User: A minibinder for this site on 3-deoxy-manno-octulosonate cytidylyltransferase from Alphaproteobacteria has to satisfy the backbone groups of a strand, cover hydrophobic side chains and accommodate charges of both signs.

The target is: MLTDSALASGSDRVHAALAEVDPNGAHDVVINLQGDLPLIEPSSLTAVLKPLEDPAFDIGTLAAPVTSEAERDASQVVKIACAFGEDAVTRALYFSRLPIPWGEGPHWHHVGVYAWRRHALERFVSLAPSALERRESLEQLRALEAGMTIGCARIDHAPQGVDTPADLEHVRGLV

The starting binder, with 80 residues, is: MSRLEREVEEMADNFDEVVETLEDAPDFSEEQREELKEIIAKRLAEMLEELARGSDRKIALAIGGGAFILPIDNPEDFLN

Predicted structure:
């Protein structure tokens, strides 16, 4: 049921709240900061907007290089299949909790910040949850299955989580 | 005080909800949770200044999965 509170989180909640505060649609870009707020570099907000400079992309997000096997193999770390080459922005081809792509080469850690064109968010929330979205527990796969395009901008480092009091000590130094 | 400080204070008041919705939120002491809220508020103020300097777009910033929405209309509102 799409009205379940667990199913209403994320993009549906953002869309509903936005309809109350901006009913006339004056804000045509929406940045969604989920989960990693204290750990994301402030410059990441301007970086996440870069994919939307290209009209080919409906949605922007962030990718950071994976730097360890533990990070590569951790299912809570989402990997993006993408190929930057020399570019700062590229198309995100798929997202998985498994290390994709297979083979030798870089892996990319998805950083959970999104920039939405307003019309893309509106279309996204009109869609039912998709099969791969449910399988991976990754909401953005609904967009890919519907043929929407996601661009990812490269950033230098994935943000550190704050899971323990020791992690709090590290975050203390960032401010 | 400044408008930015007021916006940060409002977001700090909402941060219990934001912190509790984080998938990996630990069982911190009350003192540690207050310290974390102060760190988050400071970082968010830096993020808002970055957006104000780096973009002239009308952007809506959603925080905590939509627990708080900040429409960004005029960058000077964040630089005063």
């Amino acid at each position: 049921m799409l009205t379940d509170s667990a199913l209403a989180s994320g993009s549906d909640r953002v869309h509903a709240a936005l309809a109350e505060v901006d009913p006339n649609g004056a804000h045509d870009v929406v940045i969604n900061l989920q989960g990693d707020l204290p750990l994301i570099e402030p410059s990441s907000l301007t970086a996440v907007l870069k994919p939307l400079e290209d009209p080919a992309f409906d949605i922007g997000t962030l990718a950071a290089p994976v730097t360890s096997e533990a990070e590569r193999d951790a299912s809570q770390v989402v990997k993006i299949a993408c190929a930057f080459g020399e570019d700062a922005v590229t198309r995100a081809l798929y997202f998985s909790r498994l290390p994709i792509p297979w083979g030798e080469g870089p892996h990319w850690h998805h950083v959970g910040v999104y920039a939405w064109r307003r019309h893309a968010l509106e279309r996204f929330v009109s869609l039912a949850p998709s099969a791969l979205e449910r399988r991976e527990s990754l909401e953005q796969l609904r967009a890919l299955e519907a043929g929407m395009t996601i661009g990812c901008a490269r950033i230098d480092h994935a943000p550190q989580g704050v899971d323990t009091p020791a992690d709090l000590e590290h975050v203390r130094g960032l401010v | 005080m400044s408008r930015l400080e007021r916006e940060v204070e409002e977001m700090a008041d909402n941060f219990d909800e934001v912190v509790e919705t984080l998938e990996d939120a630990p069982d911190f002491s009350e003192e540690q949770r207050e310290e974390l809220k102060e760190i988050i508020a400071k970082r968010l103020a830096e993020m808002l200044e970055e957006l104000a300097r780096g973009s002239d777009r009308k952007i809506a910033l959603a925080i905590g999965g939509g627990a708080f929405i900040l429409p960004i209309d005029n960058p000077e509102d964040f630089l005063n």

How does it meet those demands?

Model: Its first strand pairs with target V29, I31 and L33, while its second helix lies against the target's L37 to T46 stretch and C-terminal region. All structures and binding outcomes here come from computation rather than measurement. Each variant is built on and compared with the best design so far, called the reference.

User: Would R43E bind better or worse than the starting design?

Model: Worse, by prediction. Binder R43 forms a salt bridge with target E41, hydrogen-bonds to the target I40 backbone and touches P38 and P42. Glutamate trades all that for contact with target L39, and its charge may be unwelcome near E41.

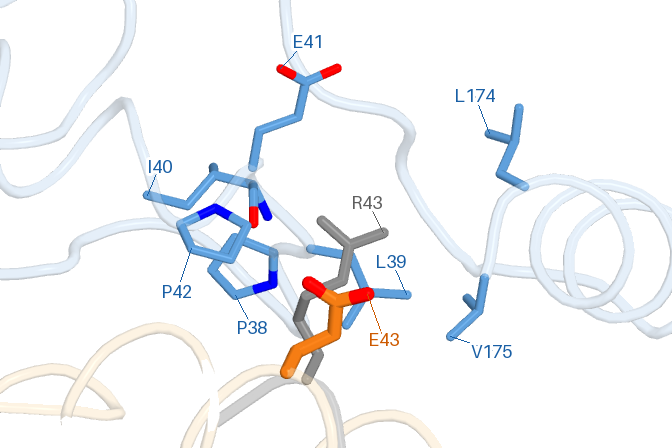
R43E, with the old side chain gray, the new one orange, and target residues including L39, E41 and P42 blue. Dashes in these pictures mark polar contacts in a single prediction; some don't hold up in repeat predictions, and the text doesn't count them.

User: True or false: K58F/D73Q would outperform the reference.

Model: False; it is predicted to do far worse. Binder K58 contacts target A26, H27 and the D28 backbone, and binder D73 hydrogen-bonds to that same histidine. The variant cannot be placed reliably, so its contacts are unknown and neither mutation can be singled out.

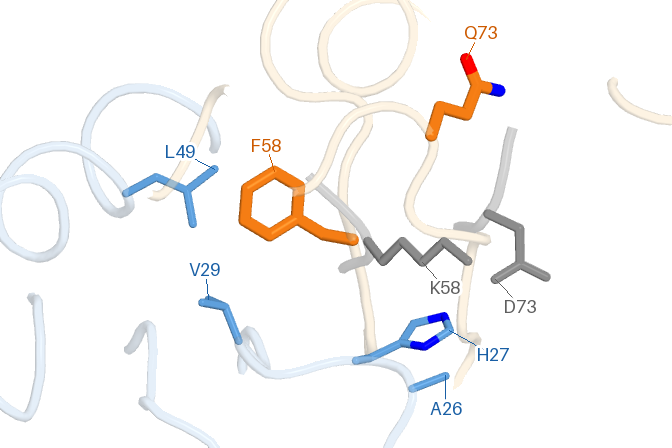
K58F/D73Q beside target A26, H27, V29 and L49.

User: Would Q32L/I39F/G66W lose grip on the target?

Model: Yes, its modelled grip loosens. Binder Q32 touches target L168, I39 meets target V171, R172 and V175, and G66 grazes target R13, V14 and A17. The larger rings might crowd these surfaces, but there is no dependable structure to check.

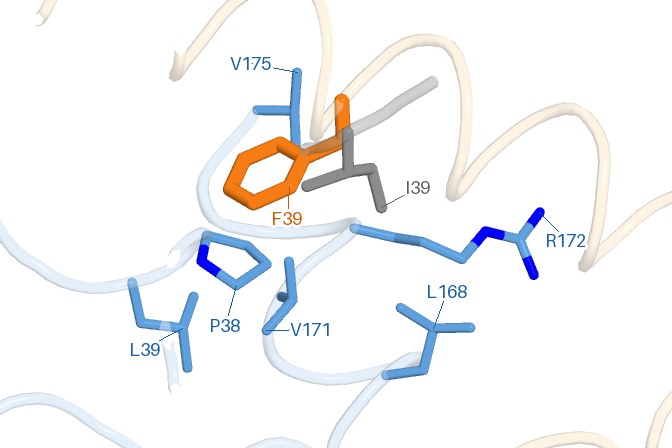
I39F among target residues including V171, R172 and V175.

User: Does R43Y/A67Q help or hurt?

Model: Neither, in the prediction. Tyrosine gives up arginine's salt bridge but lies against target L39, I40 and V175. Binder position 67 goes from grazing target R13 to resting on it, and adds backbone hydrogen bonding with target T3. Gains may offset losses, so the bridge appears dispensable here.

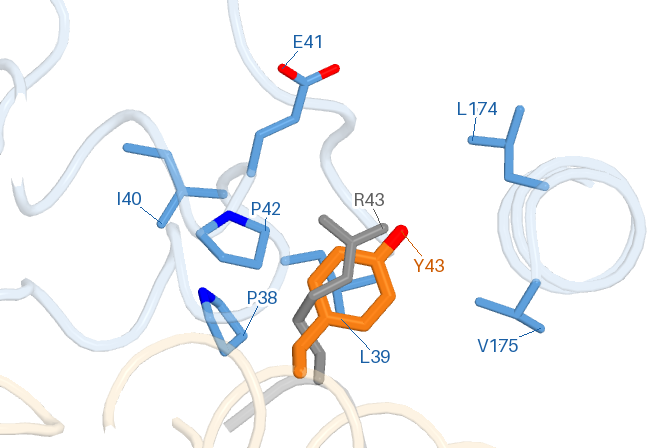
R43Y near target L39, I40, E41 and V175.

User: Would A60S bind more weakly or more strongly?

Model: Probably neither; predicted binding is roughly equal. Alanine touches target H27, whereas serine hydrogen-bonds to it and touches V30. Both keep the backbone pairing with target V29 and I31, which may be why either small residue serves.

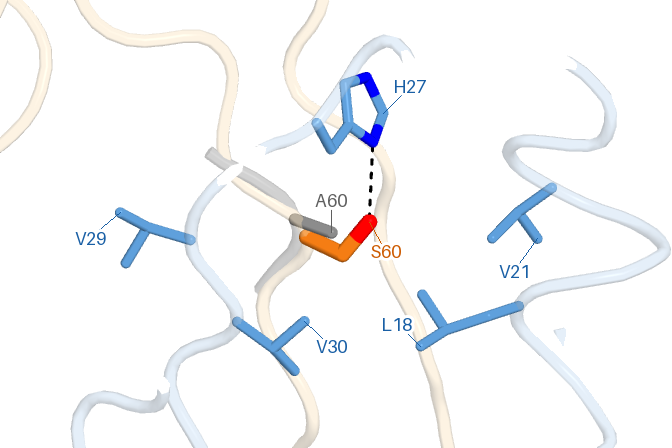
A60S beside target H27, V29 and V30.

User: Is Q32W/A60N/G65W an improvement or a regression?

Model: A predicted regression. Binder W32 still touches target L168, N60 keeps the strand pairing and adds a hydrogen bond to target D22, and W65 presses on target G10 and Q34, which glycine only skims. Binder F28 loses target T164 and P165, so added bulk may shift the fit, though the cause is not isolated.

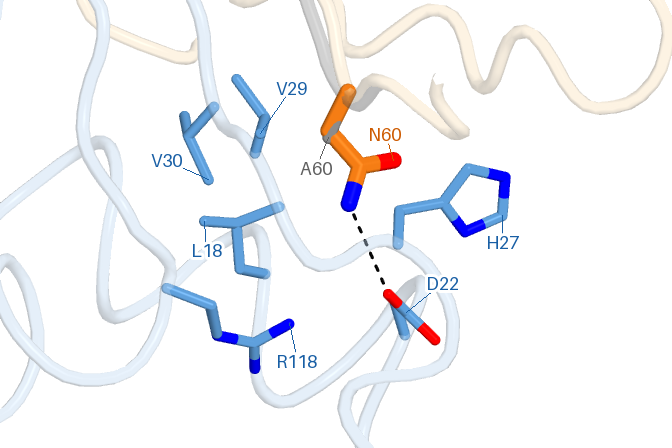
A60N near target L18, D22 and H27.

User: Would A67D bind better or worse than the reference?

Model: Neither; it is computed to be about the same. Aspartate forms a salt bridge with target R13, which alanine hardly reaches. Binder E17 loses its own bridge to that arginine, so one ion pair may simply replace another.

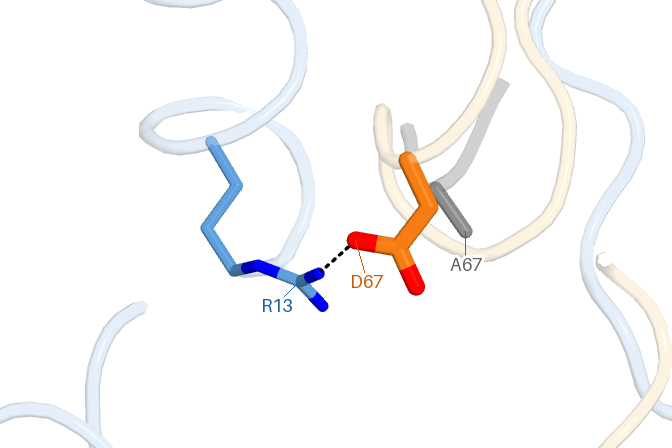
A67D with target R13.

User: True or false: D24R/M47A would beat the reference.

Model: False; the prediction is a tie. Binder R24 makes fuller contact with target D163 than aspartate does. Shortening binder M47 gives up target L37 and I40 but keeps P42 and L45. Either methionine's reach matters little or the arginine compensates.

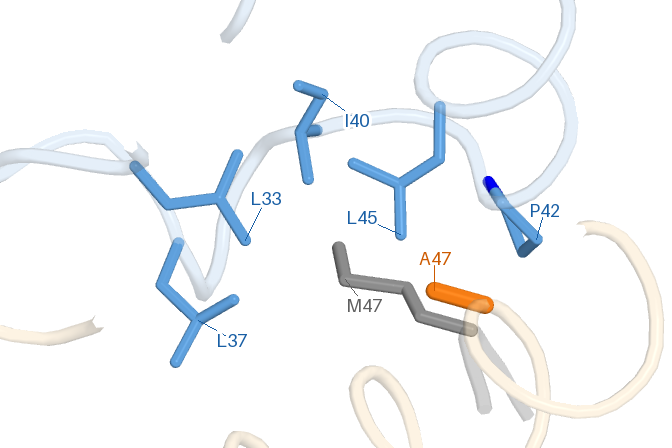
M47A among target L33, L37, I40, P42 and L45.

User: If R43Y/K58F/L61F were made, would it lose grip?

Model: Yes, its predicted grip loosens greatly. In the reference, binder R43 bridges to target E41, K58 lies against target A26 and H27, and L61 against target I31 and L33. No trustworthy arrangement emerges for the variant. K58F is shared with the earlier large drop, making it a suspect without proving the case.

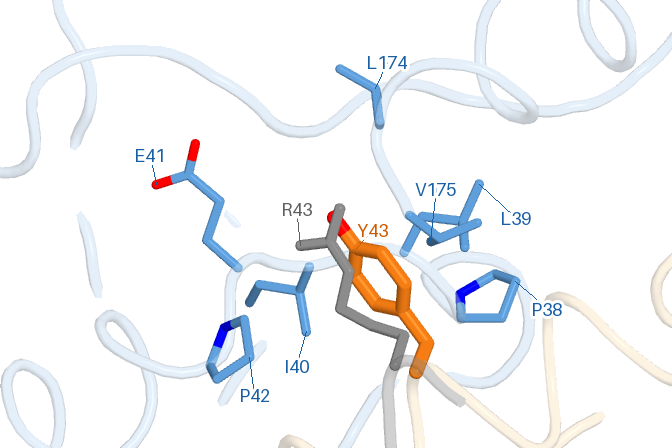
R43Y beside target P38 through P42, L174 and V175.

User: Does P26W/F28W help or hurt?

Model: Neither, as modelled. Binder W26 reaches target T164 and P165, where proline has no lasting contact. Binder W28 keeps phenylalanine's contacts with target V162, T164 and L168 but loses P165. The two rings seem mostly to share a surface that one already covers.

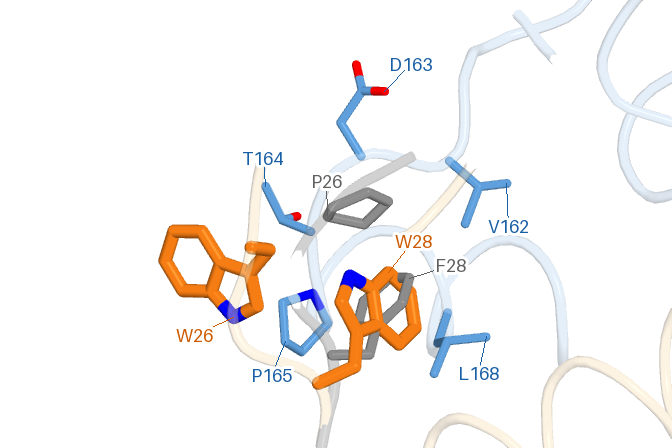
P26W/F28W beside target V162 through P165 and L168.

User: Would D24V/A62Y bind more weakly or more strongly?

Model: Probably neither; expect roughly equal binding. Binder V24 touches target D163 more fully. Binder Y62 keeps the strand pairing and extends alanine's contact with target V14 to R13, A17 and N32. Meanwhile, the second helix loses contacts with target L37 and P38, perhaps cancelling the gain.

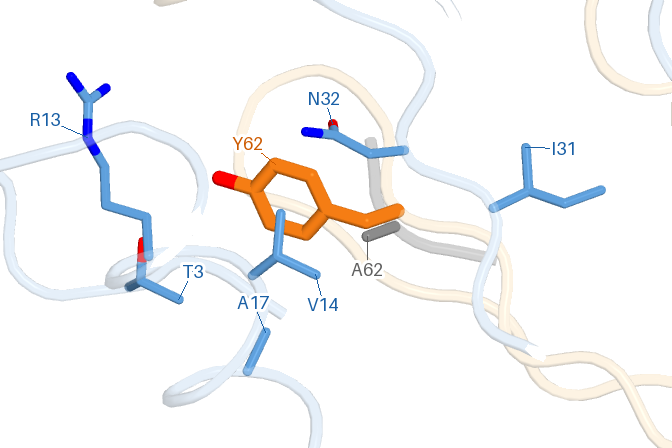
A62Y near target R13, V14, A17 and N32.

User: Is L22S/I40W/P71L an improvement or a regression?

Model: A large predicted improvement, and it becomes the reference. Binder P71 touches only target H27, while leucine also reaches V21 and D22, plausibly burying more nonpolar surface. Binder W40 keeps isoleucine's contact with target P38, and S22 lets go of target G35. The three change together, so none earns the credit alone.

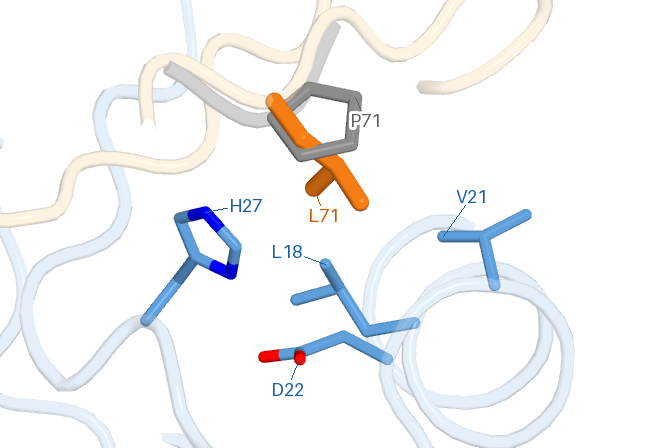
P71L beside target L18, V21, D22 and H27.

User: Would M11F bind better or worse than this reference?

Model: Better, by prediction, so it is carried forward. Neither residue at this position in the binder's first helix steadily touches the target. Elsewhere, binder W40 moves from target P38 to L37, hydrogen-bonding to its backbone, and binder I39 gains target L39. Phenylalanine may act indirectly through the binder's internal packing.

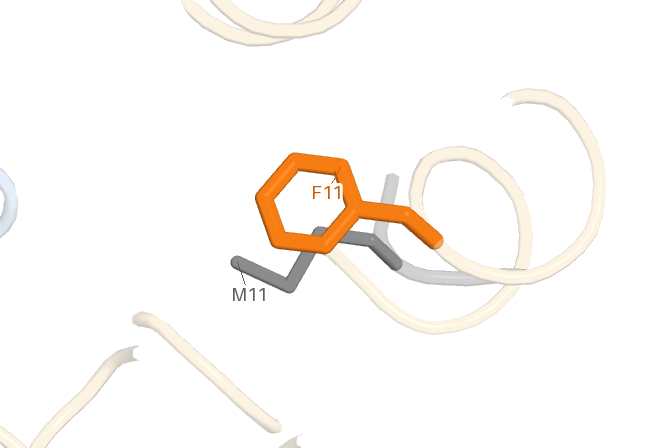
M11F, with no target residue close enough to draw.

User: True or false: E35L/K58I/G66L would outperform the reference.

Model: False; it is expected to fall far short. Binder L35 touches target L168 and R172 but cannot keep glutamate's salt bridge to the arginine. Binder I58 retains target H27 but loses A26 and the backbone bond to D28. Binder L66 adds contact with target V14 and N32. The lost polar interactions may outweigh the new packing.

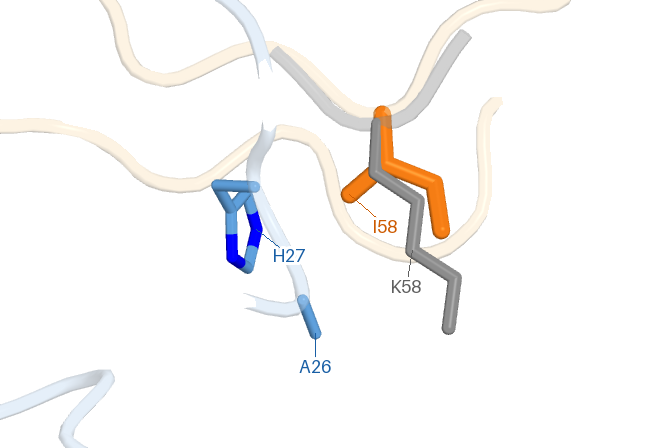
K58I with target A26 and H27.

User: Would W40F/I69E/L71G lose grip?

Model: Yes, the computed grip loosens. Binder F40 touches target L39 and V162 but lacks tryptophan's ring NH, and the hydrogen bond to target L37 disappears. Binder E69 loses target L18 and puts a charge beside nonpolar A17 and V21. Binder G71 scarcely reaches the patch that leucine covers. Any of these could contribute.

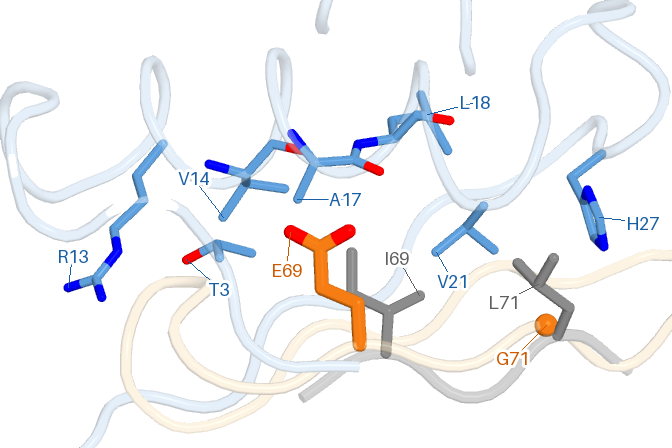
I69E/L71G near target A17, L18, V21 and H27.

User: Does Q32L help or hurt?

Model: Neither, according to the prediction. Leucine keeps glutamine's contact with target L168 and adds P165, apparently too little to matter. The reference keeps Q32.

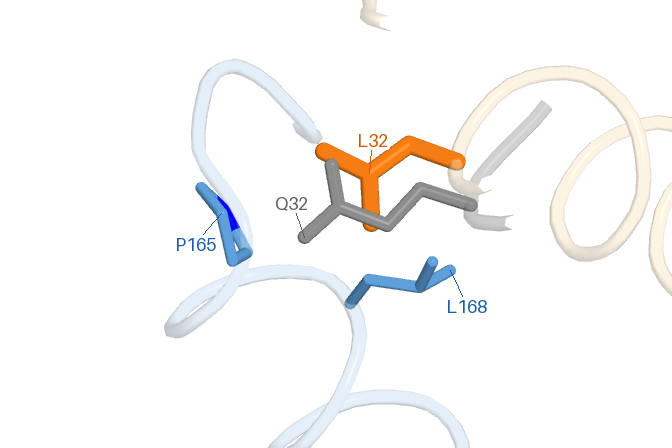
Q32L with target P165 and L168.

User: Would S22L/D24N bind more weakly or more strongly?

Model: More strongly, the prediction suggests, and it becomes the reference. Binder S22 only brushes target G35, whereas the restored leucine rests on G35 and D36. Binder D24 has no stable contact, but asparagine hydrogen-bonds to target D163 and touches T164. A neutral amide plausibly suits that acidic neighbour, although the two mutations' effects are not separated.

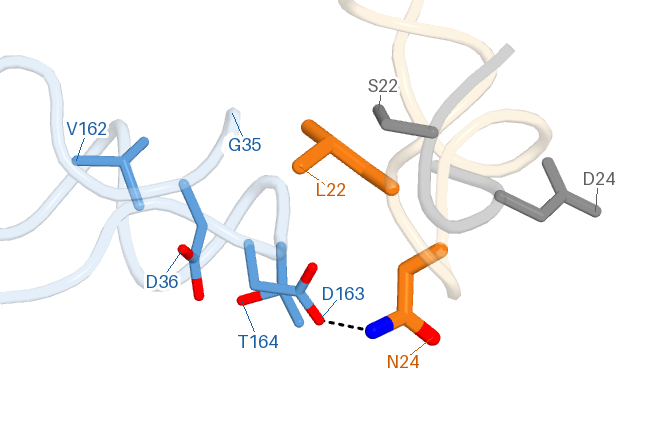
S22L/D24N beside target G35, D36, V162, D163 and T164.

User: Which design is best overall?

Model: The one carrying M11F/D24N/I40W/P71L, which has a confidently modelled interface and is predicted to bind far better than the start.

Its sequence is: MSRLEREVEEFADNFDEVVETLENAPDFSEEQREELKEIWAKRLAEMLEELARGSDRKIALAIGGGAFILLIDNPEDFLN

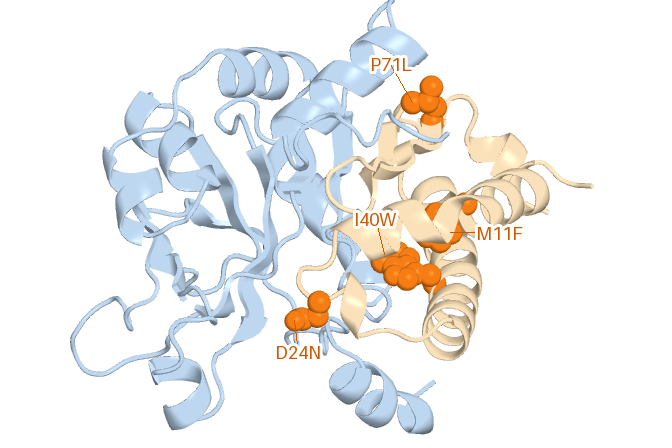
The whole final complex, with the target pale blue, the binder pale orange and side chains that differ from the start as orange spheres.

User: What does this target want from a binder?

Model: The predictions favor backbone pairing flanked by hydrophobic packing. Binder A60, A62 and G64 pair with target V29, I31 and L33, with nonpolar binder I59 and L61 alongside. Binder I69 and L71 cover the target helix around L18 and V21. On the second helix, binder W40 offers both a broad ring and a hydrogen-bond donor to the target's G35 to P38 loop, R43 bonds to nearby target backbone, and E35 pairs with target R172.

They also favor binder L22 together with a neutral hydrogen-bonding residue at 24, and phenylalanine at 11, away from the interface. Only that last gain is isolated by a single mutation.

In the binder, the predictions argue against glutamate at 43. Less certainly, because other mutations accompany them, they argue against hydrophobic replacements for K58, bulky residues at G65 or G66, and stripping hydrophobic side chains from 69 and 71. Extra contact alone is a poor guide, since variants that add it at 26, 32, 62 or 67 can leave predicted binding unchanged.